# Shaping a helical minibinder against an Rrf2 family regulator

The target was an Rrf2 family transcriptional regulator from a Clostridiales bacterium: MKLSSRSRYAMRAMLYLAQNEREGPQPLSRIAEQGLPGDYLEQLLGRLRREGLVDTVRGNQGGYLLARPASEITLGQVIDAVEGPVRLDLCVGEPETCEQAGTCGLHRTWSVVRDGIADLMDRYSLHDMLMNTGDEPDNDGGLA

The starting design was a minibinder of 75 residues: PTEDERLERALRRAAERVKRAEEMSDEEIERAVWEVAALILPFFRMPRPSGRLIMVVLEAYAAGDNAYEELMRRQ

A model of the two together, with the target as the first chain:
């Protein structure tokens, strides 16, 4: 799977909206402060709105917000919205190159990485991304 | 530093190296992509990775995949 700059920017914008889900609509300028190119961001948000992931509110207090709860939007849905349905079709591998090059270990290994990333995209929601609790060591014996 | 922080730091370093794939020999690209793969594969078995770590993995994957495609284009 290819993660273009478009996909990475869309992900950051969506995570910002999810992080501020209770704050109401977010103006474009606030979203752009996340390090996103302003003109590109407006195109991305327009695409996300057309795909049903983002809504808009007009007026002085207006802006952008998630169209659905953050827990109902997967990372894969964000990627599909801005890349189209071919995001994972690049995994139609070329097994012939693996056999020809004698370096089939790398080709096969990278195919496993691609598949794992695709699975990751379908398993995690925007809400899951905000639940970052993995930095606390289990000093108290709290094991999974 | 935690296991997440150590993996994050290693992924960031590996990602920075593979971003320069156009300046590297085929053997250097291959080694750099192997390093990214070796860091990402164990991540898939982590039970509760942080959102920060997931984003670092995705960025490293994107850089590694670009480098992998550059290697394939040369061959």
């Amino acid at each position: 799977m290819k993660l273009s700059s478009r996909s990475r920017y869309a992900m950051r914008a969506m995570l910002y909206l999810a992080q501020n889900e209770r704050e109401g609509p977010q103006p474009l300028s606030r979203i752009a402060e996340q390090g996103l190119p302003g003109d590109y961001l407006e195109q991305l948000l327009g695409r996300l709105r057309r795909e049903g992931l983002v809504d808009t509110v007009r007026g002085n207090q207006g802006g952008y917000l998630l169209a659905r709860p953050a827990s109902e939007i997967t990372l894969g849905q964000v990627i599909d919205a801005v890349e189209g349905p071919v995001r994972l079709d690049l995994c139609v591998g070329e097994p012939e190159t693996c056999e020809q090059a004698g370096t089939c270990g790398l080709h096969r290994t990278w195919s496993v990485v691609r598949d794992g990333i695709a699975d990751l995209m379908d398993r995690y929601s925007l809400h899951d991304m905000l639940m970052n609790t993995g930095d606390e060591p289990d000093n108290d014996g709290g094991l999974a | 530093p935690t296991e997440d922080e150590r993996l994050e730091r290693a992924l960031r370093r590996a990602a920075e190296r593979v971003k320069r794939a156009e300046e590297m020999s085929d053997e250097e690209i291959e080694r750099a992509v192997w390093e990214v793969a070796a860091l990402i594969l164990p991540f898939f078995r982590m039970p509760r990775p942080s959102g920060r770590l997931i984003m670092v993995v995705l960025e490293a994957y994107a850089a590694g995949d670009n480098a992998y495609e550059e290697l394939m284009r040369r061959q």

The site was largely hydrophobic. A target helix presented L106, W110, V113, I117 and L120 to the binder's second and third helices. The target's L3, M11, Y124 and M129 extended this surface, while its R8, R12 and R114 supplied positive charge. A binder loop joining the two helices passed near target N132.

All structures and outcomes below were predicted by computer, and none was measured in an experiment. Each design added a pair of mutations to the template, meaning the best design at that point, and was compared with it.

## The connecting loop and its flanking helices

With I40F+G51H, the modelled interface deteriorated. Binder F40 still lay against target V113, as the isoleucine had, and H51 packed on target M129, which the glycine had only grazed. However, the binder shifted, its L41 leaving target V112 and V113 and its I54 leaving target L120. The added bulk at one or both positions may have prevented the helices from seating closely. The starting design remained the template.

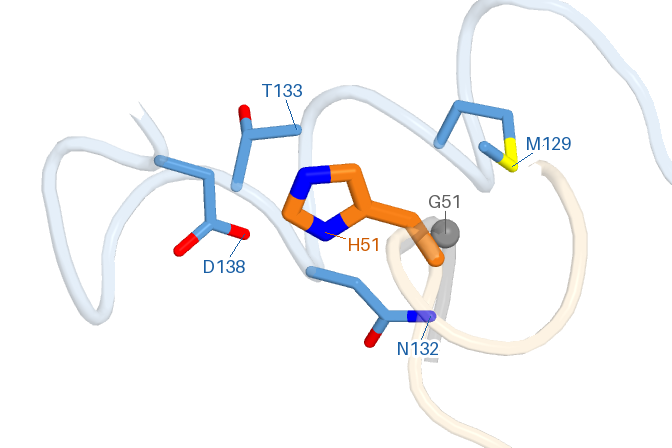
G51H beside target M129, N132 and T133, with the old side chain in gray, the new one in orange and target residues in blue. Only one of the repeated predictions is pictured each time, with dashes for its possible hydrogen bonds; the text follows the consensus of the predictions, so the two can differ.

V36A+S50V brought a large predicted loss. In the template, binder V36 rested on target W110, and S50 lay against target N132. The mutant could not be placed with confidence, so its contacts were unknown. Alanine would offer the tryptophan less surface, and a branched, nonpolar valine might fit poorly where serine had sat, but either mutation could have been responsible.

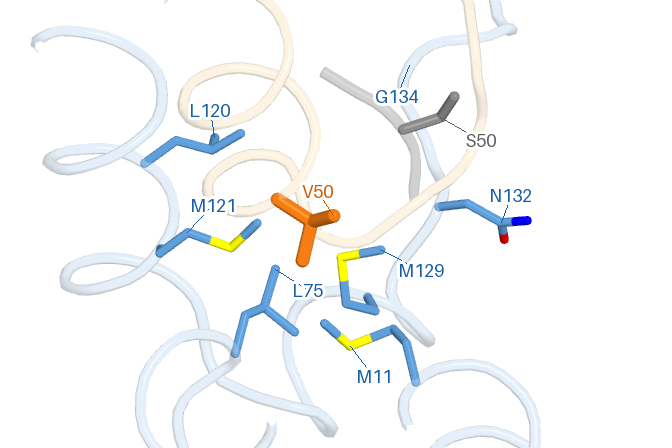
S50V laid onto the template's pose, near target L120, M129 and N132.

P49I+A62Y left the modelled interface essentially unchanged. Binder P49 had only brushed target Y124, whereas I49 made backbone hydrogen bonds with target Y124 and N132. Y62 gave up the alanine's packing on target L3 and only skimmed target I79 and M121. Binder F43 and I54 also lost target L120, and binder L58 lost target L3. New hydrogen bonds may have offset the poorer packing, and the pair was not kept.

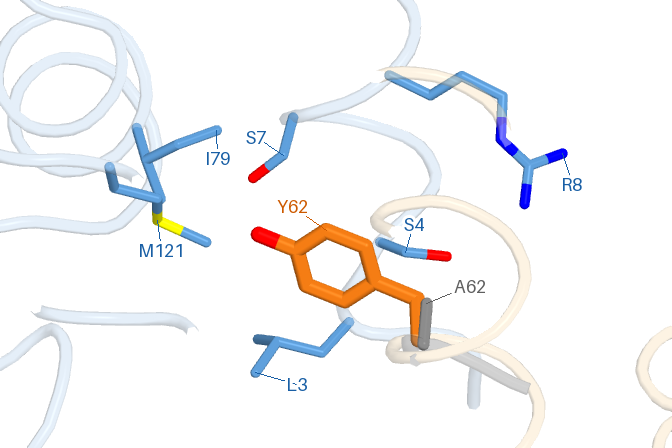
A62Y among target L3, I79 and M121.

P42R+R48N was likewise neutral in the prediction and was set aside. Binder position 42 had no lasting target contact with either side chain. R48 had none either, and N48 just reached target N132. Binder L41 slipped off target V112 and binder F44 off target V113, with no evident net cost.

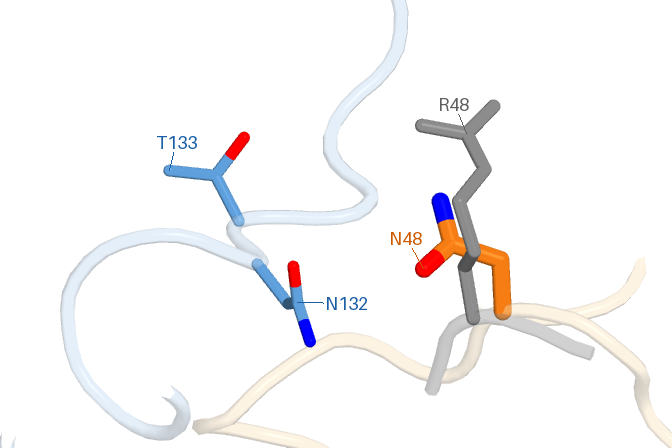
R48N near target N132 and T133.

## The hydrophobic center and its borders

The modelled interface deteriorated sharply with M55A+Y61L. Binder M55 had reached target M11, L15 and M129, and alanine reached none of them. Binder Y61 had packed on target M1, L3, W110, V113, R114 and I117 and hydrogen-bonded to the M1 backbone. Leucine, lacking the broad ring and its hydroxyl, kept only W110 and I117. Binder L58 also came away from target L3 and L120. Both mutations stripped surface from the interface, which probably explained the loss, although their shares could not be separated.

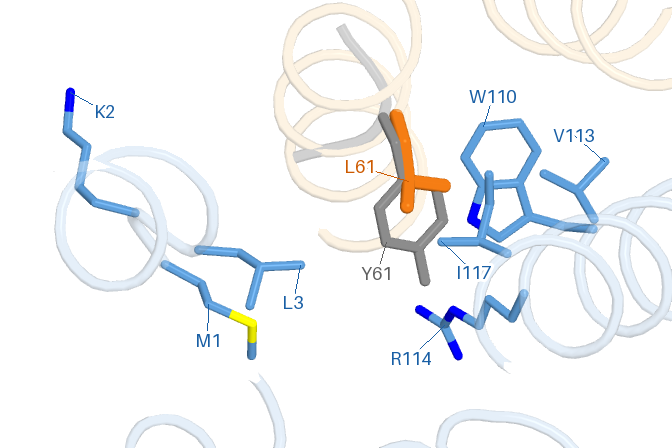
Y61L with target M1, L3, W110, V113, R114 and I117.

For F43P+L58I the predicted loss was also large, and no reliable binding arrangement emerged. Binder F43 had covered target L120, while L58 had nestled among target L3, I117, L120 and M121. Proline removes the aromatic ring and lacks the backbone NH that a helix uses for hydrogen bonding. Isoleucine has the volume of leucine but branches closer to the backbone, which can matter in a snug pocket. Either effect was a plausible cause.

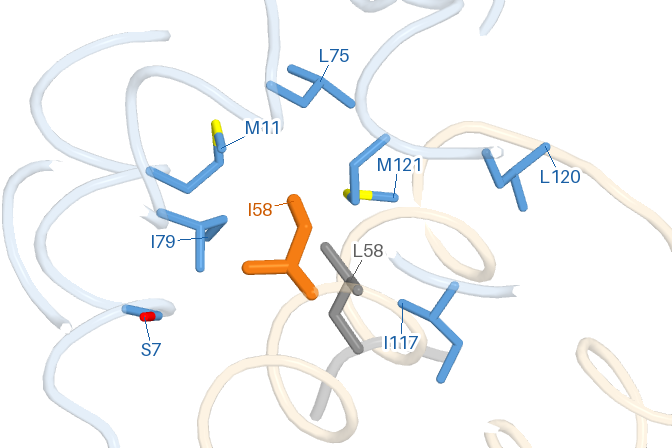
L58I with target I117, L120 and M121.

W34M+R48L made no appreciable difference to the modelled interface. Binder W34 had lain across target G105, L106 and T109, and the slimmer methionine retained L106 and T109. Position 48 stayed clear of the target. The large ring at 34 therefore appeared dispensable, but the template was left as it was.

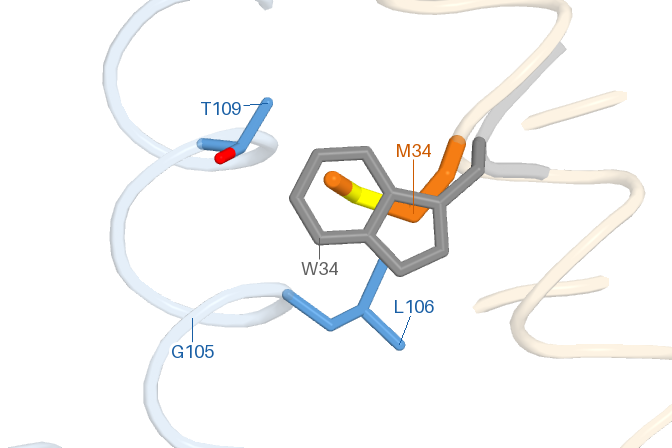
W34M beside target G105, L106 and T109.

T2R+S50L produced a large predicted loss, with no dependable placement of the binder. Binder T2 had made no sustained contact, whereas S50 had packed on target N132, making S50L the likelier cause. Valine and leucine at 50 had now both accompanied large losses. This suggested that the loop had little room for a larger hydrophobic side chain, though neither was tested alone.

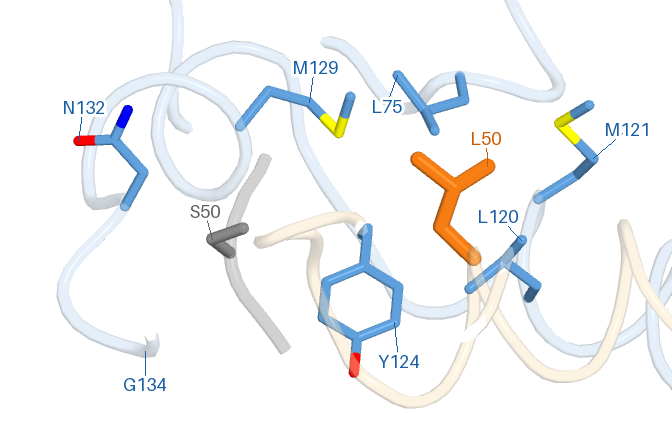
S50L laid onto the template's pose, near target Y124, M129 and N132.

V57W+E59Y made the modelled interface deteriorate severely. Binder V57 had lightly touched target I117, and the much larger tryptophan found no stable contact. Binder E59 had formed salt bridges with target R8 and R12, whereas the uncharged tyrosine merely packed on R8. Binder I54 and L58 both lost target L120. The pair thus seemed to sacrifice charge pairing and central packing together, despite adding aromatic surface.

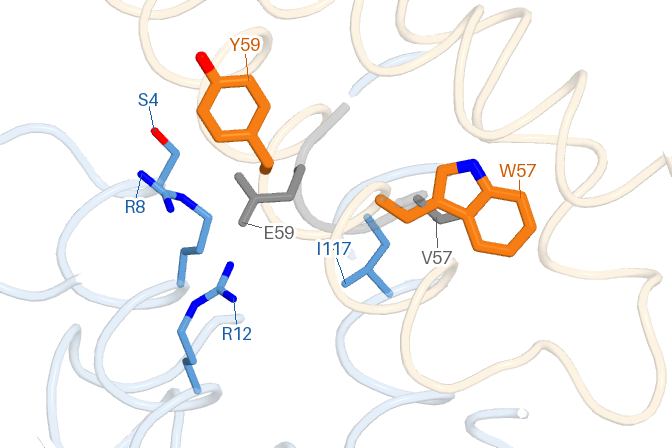
E59Y and V57W with target R8, R12 and I117.

A large predicted loss also followed F43D+Y61G, for which the binder's position was too uncertain to interpret. Aspartate put a charge where binder F43 had met the nonpolar target L120. Glycine removed the whole Y61 side chain from its bed among target L3, W110, V113 and I117, and it also tends to destabilize helices. The result agreed with the earlier losses involving 43 and 61, without showing which mattered more.

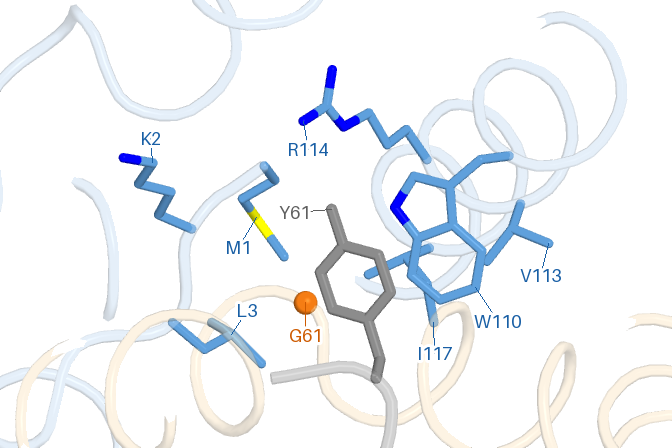
Y61G laid onto the template's pose, with target M1, L3, W110, V113, R114 and I117.

With I54K+Y68A the modelled interface held steady, and the template was retained. Binder K54 lost the isoleucine's contact with target L120 but still packed on target Y124 and M129 and added a hydrogen bond to the target D128 backbone. Lysine's long hydrocarbon stem can stand in for a nonpolar residue while its tip finds a polar partner. A68 abandoned the tyrosine's packing on target L106, H107, W110 and R114 and its hydrogen bond to H107. Elsewhere, binder E69 gained a salt bridge with target K2, while binder L58 lost target L120 and binder E59 lost target R12. The contacts did not readily explain why so much could be given up.

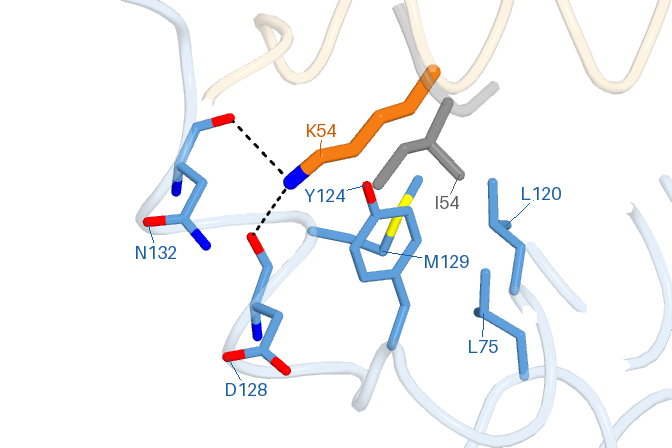
I54K with target L120, Y124, D128 and M129.

L41Y+A62S gave neither a predicted gain nor a loss and was not adopted. Binder Y41 packed on target V112 and V113 just as leucine had. S62 preserved the alanine's contact with target L3 and added hydrogen bonds to the backbone of target K2 and L3, while binder E59 lost target R12. Extra hydrogen bonds need not bring a net benefit, since the same groups could otherwise bond to water.

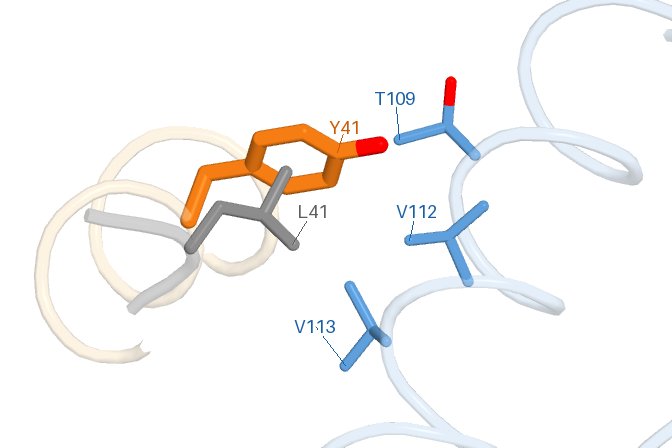
L41Y beside target T109, V112 and V113.

## The rim around target W110 and R114

The modelled interface improved with R48N+D65N. Binder N48 only brushed target N132, where the arginine had made no steady contact. Binder D65 had packed on and hydrogen-bonded to target W110 and formed a salt bridge with target R114. N65 kept the W110 interactions, exchanged the salt bridge for a hydrogen bond, and bonded to the target M1 backbone, while binder Y61 lost its own bond to M1.

R48N had appeared earlier in a neutral pair, so D65N was the likelier contributor, though it was not isolated. An amide can both donate and accept hydrogen bonds and is less costly to remove from water than a carboxylate, which may have suited a position against tryptophan. This design became the template.

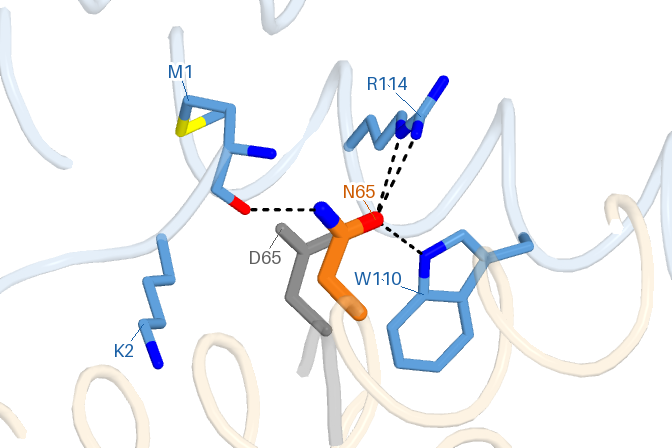
D65N with target M1, K2, W110 and R114.

V57R+E69T resulted in a predicted loss. Binder R57 gave up the valine's light contact with target I117. In the new template, binder E69 had formed a salt bridge with target R114 and a hydrogen bond to the target M1 backbone, and the shorter, neutral threonine made neither. Binder L58 gained packing on target M121, evidently too little to compensate. The missing E69 interactions offered one explanation, but both designs that enlarged V57 had fared poorly, so that mutation remained suspect too.

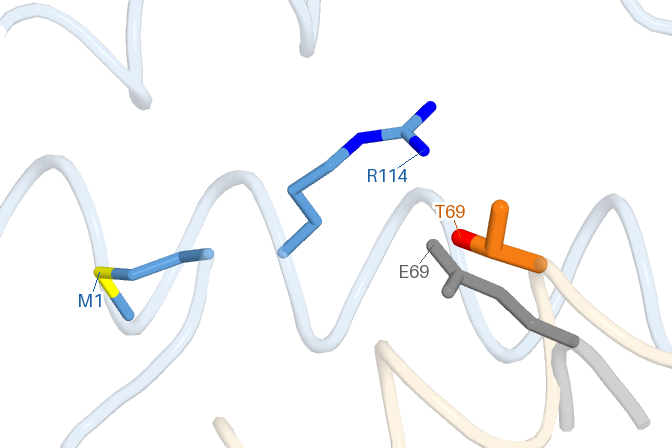
E69T near target M1 and R114.

W34R+P42E delivered a predicted gain. Binder R34 packed only on target L106, dropping the tryptophan's contacts with target G105 and T109, and E42 stayed away from the target as proline had. Binder L41 also lost target V112, binder P49 lost target Y124, and binder N65 lost its bond to the target M1 backbone. The contacts did not account for the improvement. Replacing proline might have steadied the second helix, although P42R had given no gain in its own pairing, so neither mutation could be credited alone. Both were carried forward into the template.

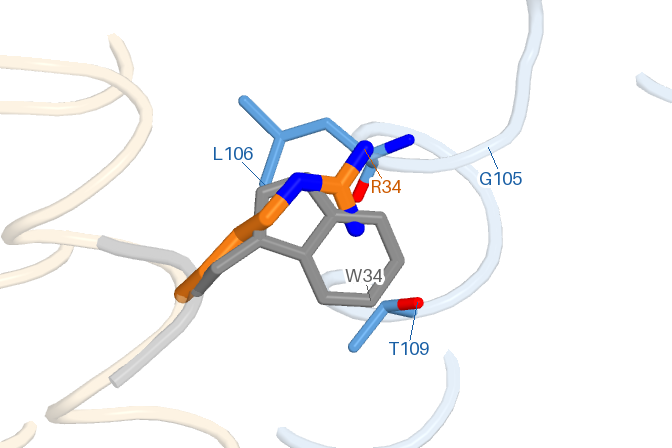
W34R beside target G105, L106 and T109.

On this template, E3R+N65D caused the modelled interface to deteriorate. Binder position 3 had no persistent target contact before or after. D65 kept its packing and hydrogen bond with target W110 and restored the salt bridge to target R114. Binder E69, which had no steady contact in this template, also paired with R114, and binder Y68 packed against it. A loss despite these additions was consistent with a preference for a neutral residue at 65, though the charge reversal at 3 could have contributed.

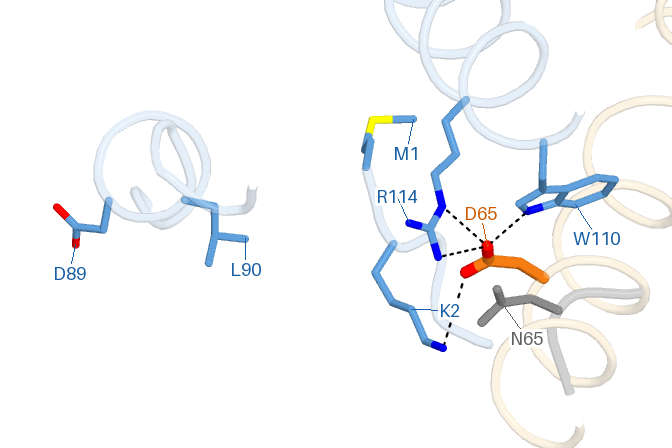
N65D with target M1, K2, W110 and R114.

N65D+E69D also registered a predicted loss. Both binder aspartates formed salt bridges with target K2 and R114, and D65 retained its interactions with target W110. Binder N66 gained a hydrogen bond to target K2, and binder Y68 packed on target R114. Aspartate at 65 had now accompanied losses with two different partners, strengthening the case for asparagine. The salt bridges may not have repaid the cost of partly burying the charge.

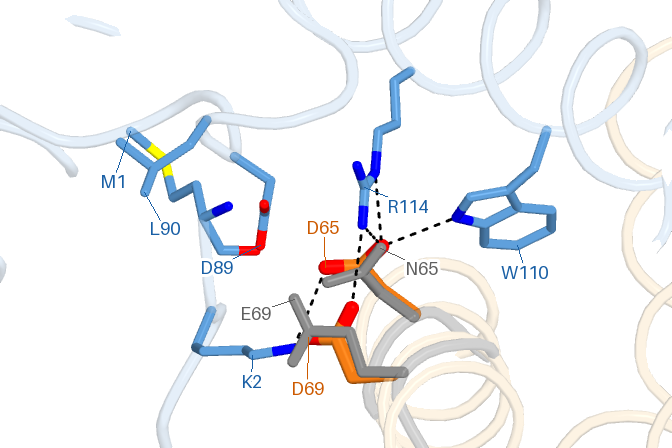
N65D and E69D with target K2, W110 and R114.

## The surface around target G116

With F44V+N48M, the modelled interface deteriorated. Binder F44 had spanned target G116 and I117, whereas valine reached only G116. A glycine leaves a shallow hollow on a helix, which a ring probably covers better than a short branched side chain. Binder M48 lost the asparagine's glancing contacts with target N132 and G134. Binder P49 regained target Y124, but the backbone hydrogen bond between binder G51 and target N132 disappeared. Poorer packing and a disturbed loop could each have contributed, and the pair was discarded.

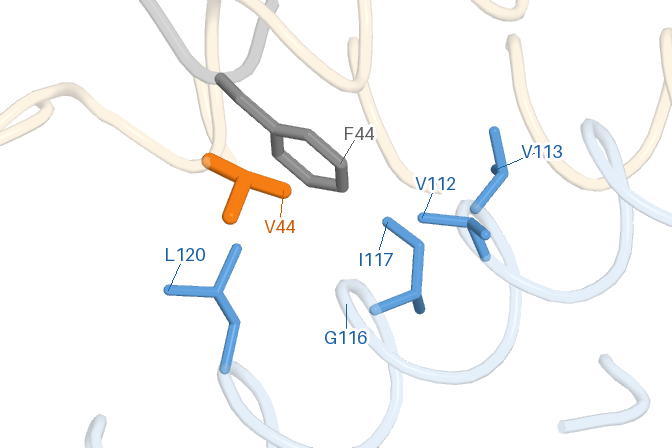
F44V with target V113, G116, I117 and L120.

## What the target asked of a binder

The best design carried W34R+P42E+R48N+D65N, and its confidently modelled interface represented a large predicted gain over the start.

Its sequence was: PTEDERLERALRRAAERVKRAEEMSDEEIERAVREVAALILEFFRMPNPSGRLIMVVLEAYAAGNNAYEELMRRQ

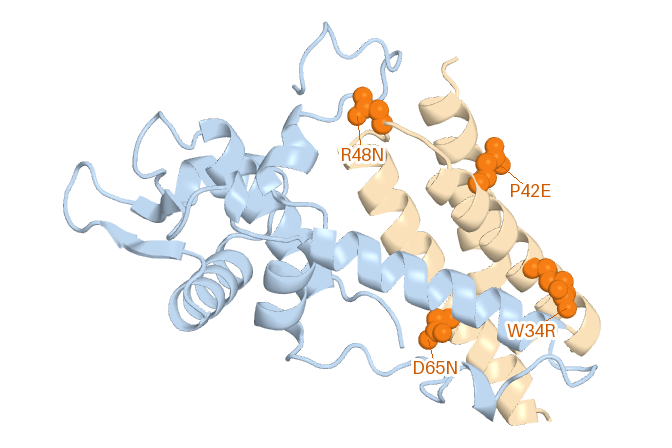
The complete complex, with the target in pale blue, the binder in pale orange and side chains that differ from the start as orange spheres.

The predictions favored preserving a well-fitted hydrophobic center. On the binder's third helix, this meant the aromatic Y61 across target W110, V113 and I117, L58 among target L3, I117, L120 and M121, and the long M55 reaching target M11 and M129. On the second helix, F43 covered target L120, F44 covered target G116 and I117, and V36 met target W110. Designs that shrank or reshaped these residues all showed predicted losses, although paired mutations left their individual importance uncertain.

Around that center, the predictions favored small residues at binder positions 50 and 51 beside target N132, a modest side chain at 57, glutamate at 59 facing target R8, and asparagine rather than aspartate at 65 against target W110. Arginine at 34 and glutamate at 42 helped as a pair, for reasons the contacts did not reveal. Positions 41, 54, 62 and 68 tolerated the substitutions tried. The changes to avoid, by these predictions, were hollowing out the center, adding bulk at 50, 51 or 57, and restoring a charge at 65 merely to gain a salt bridge.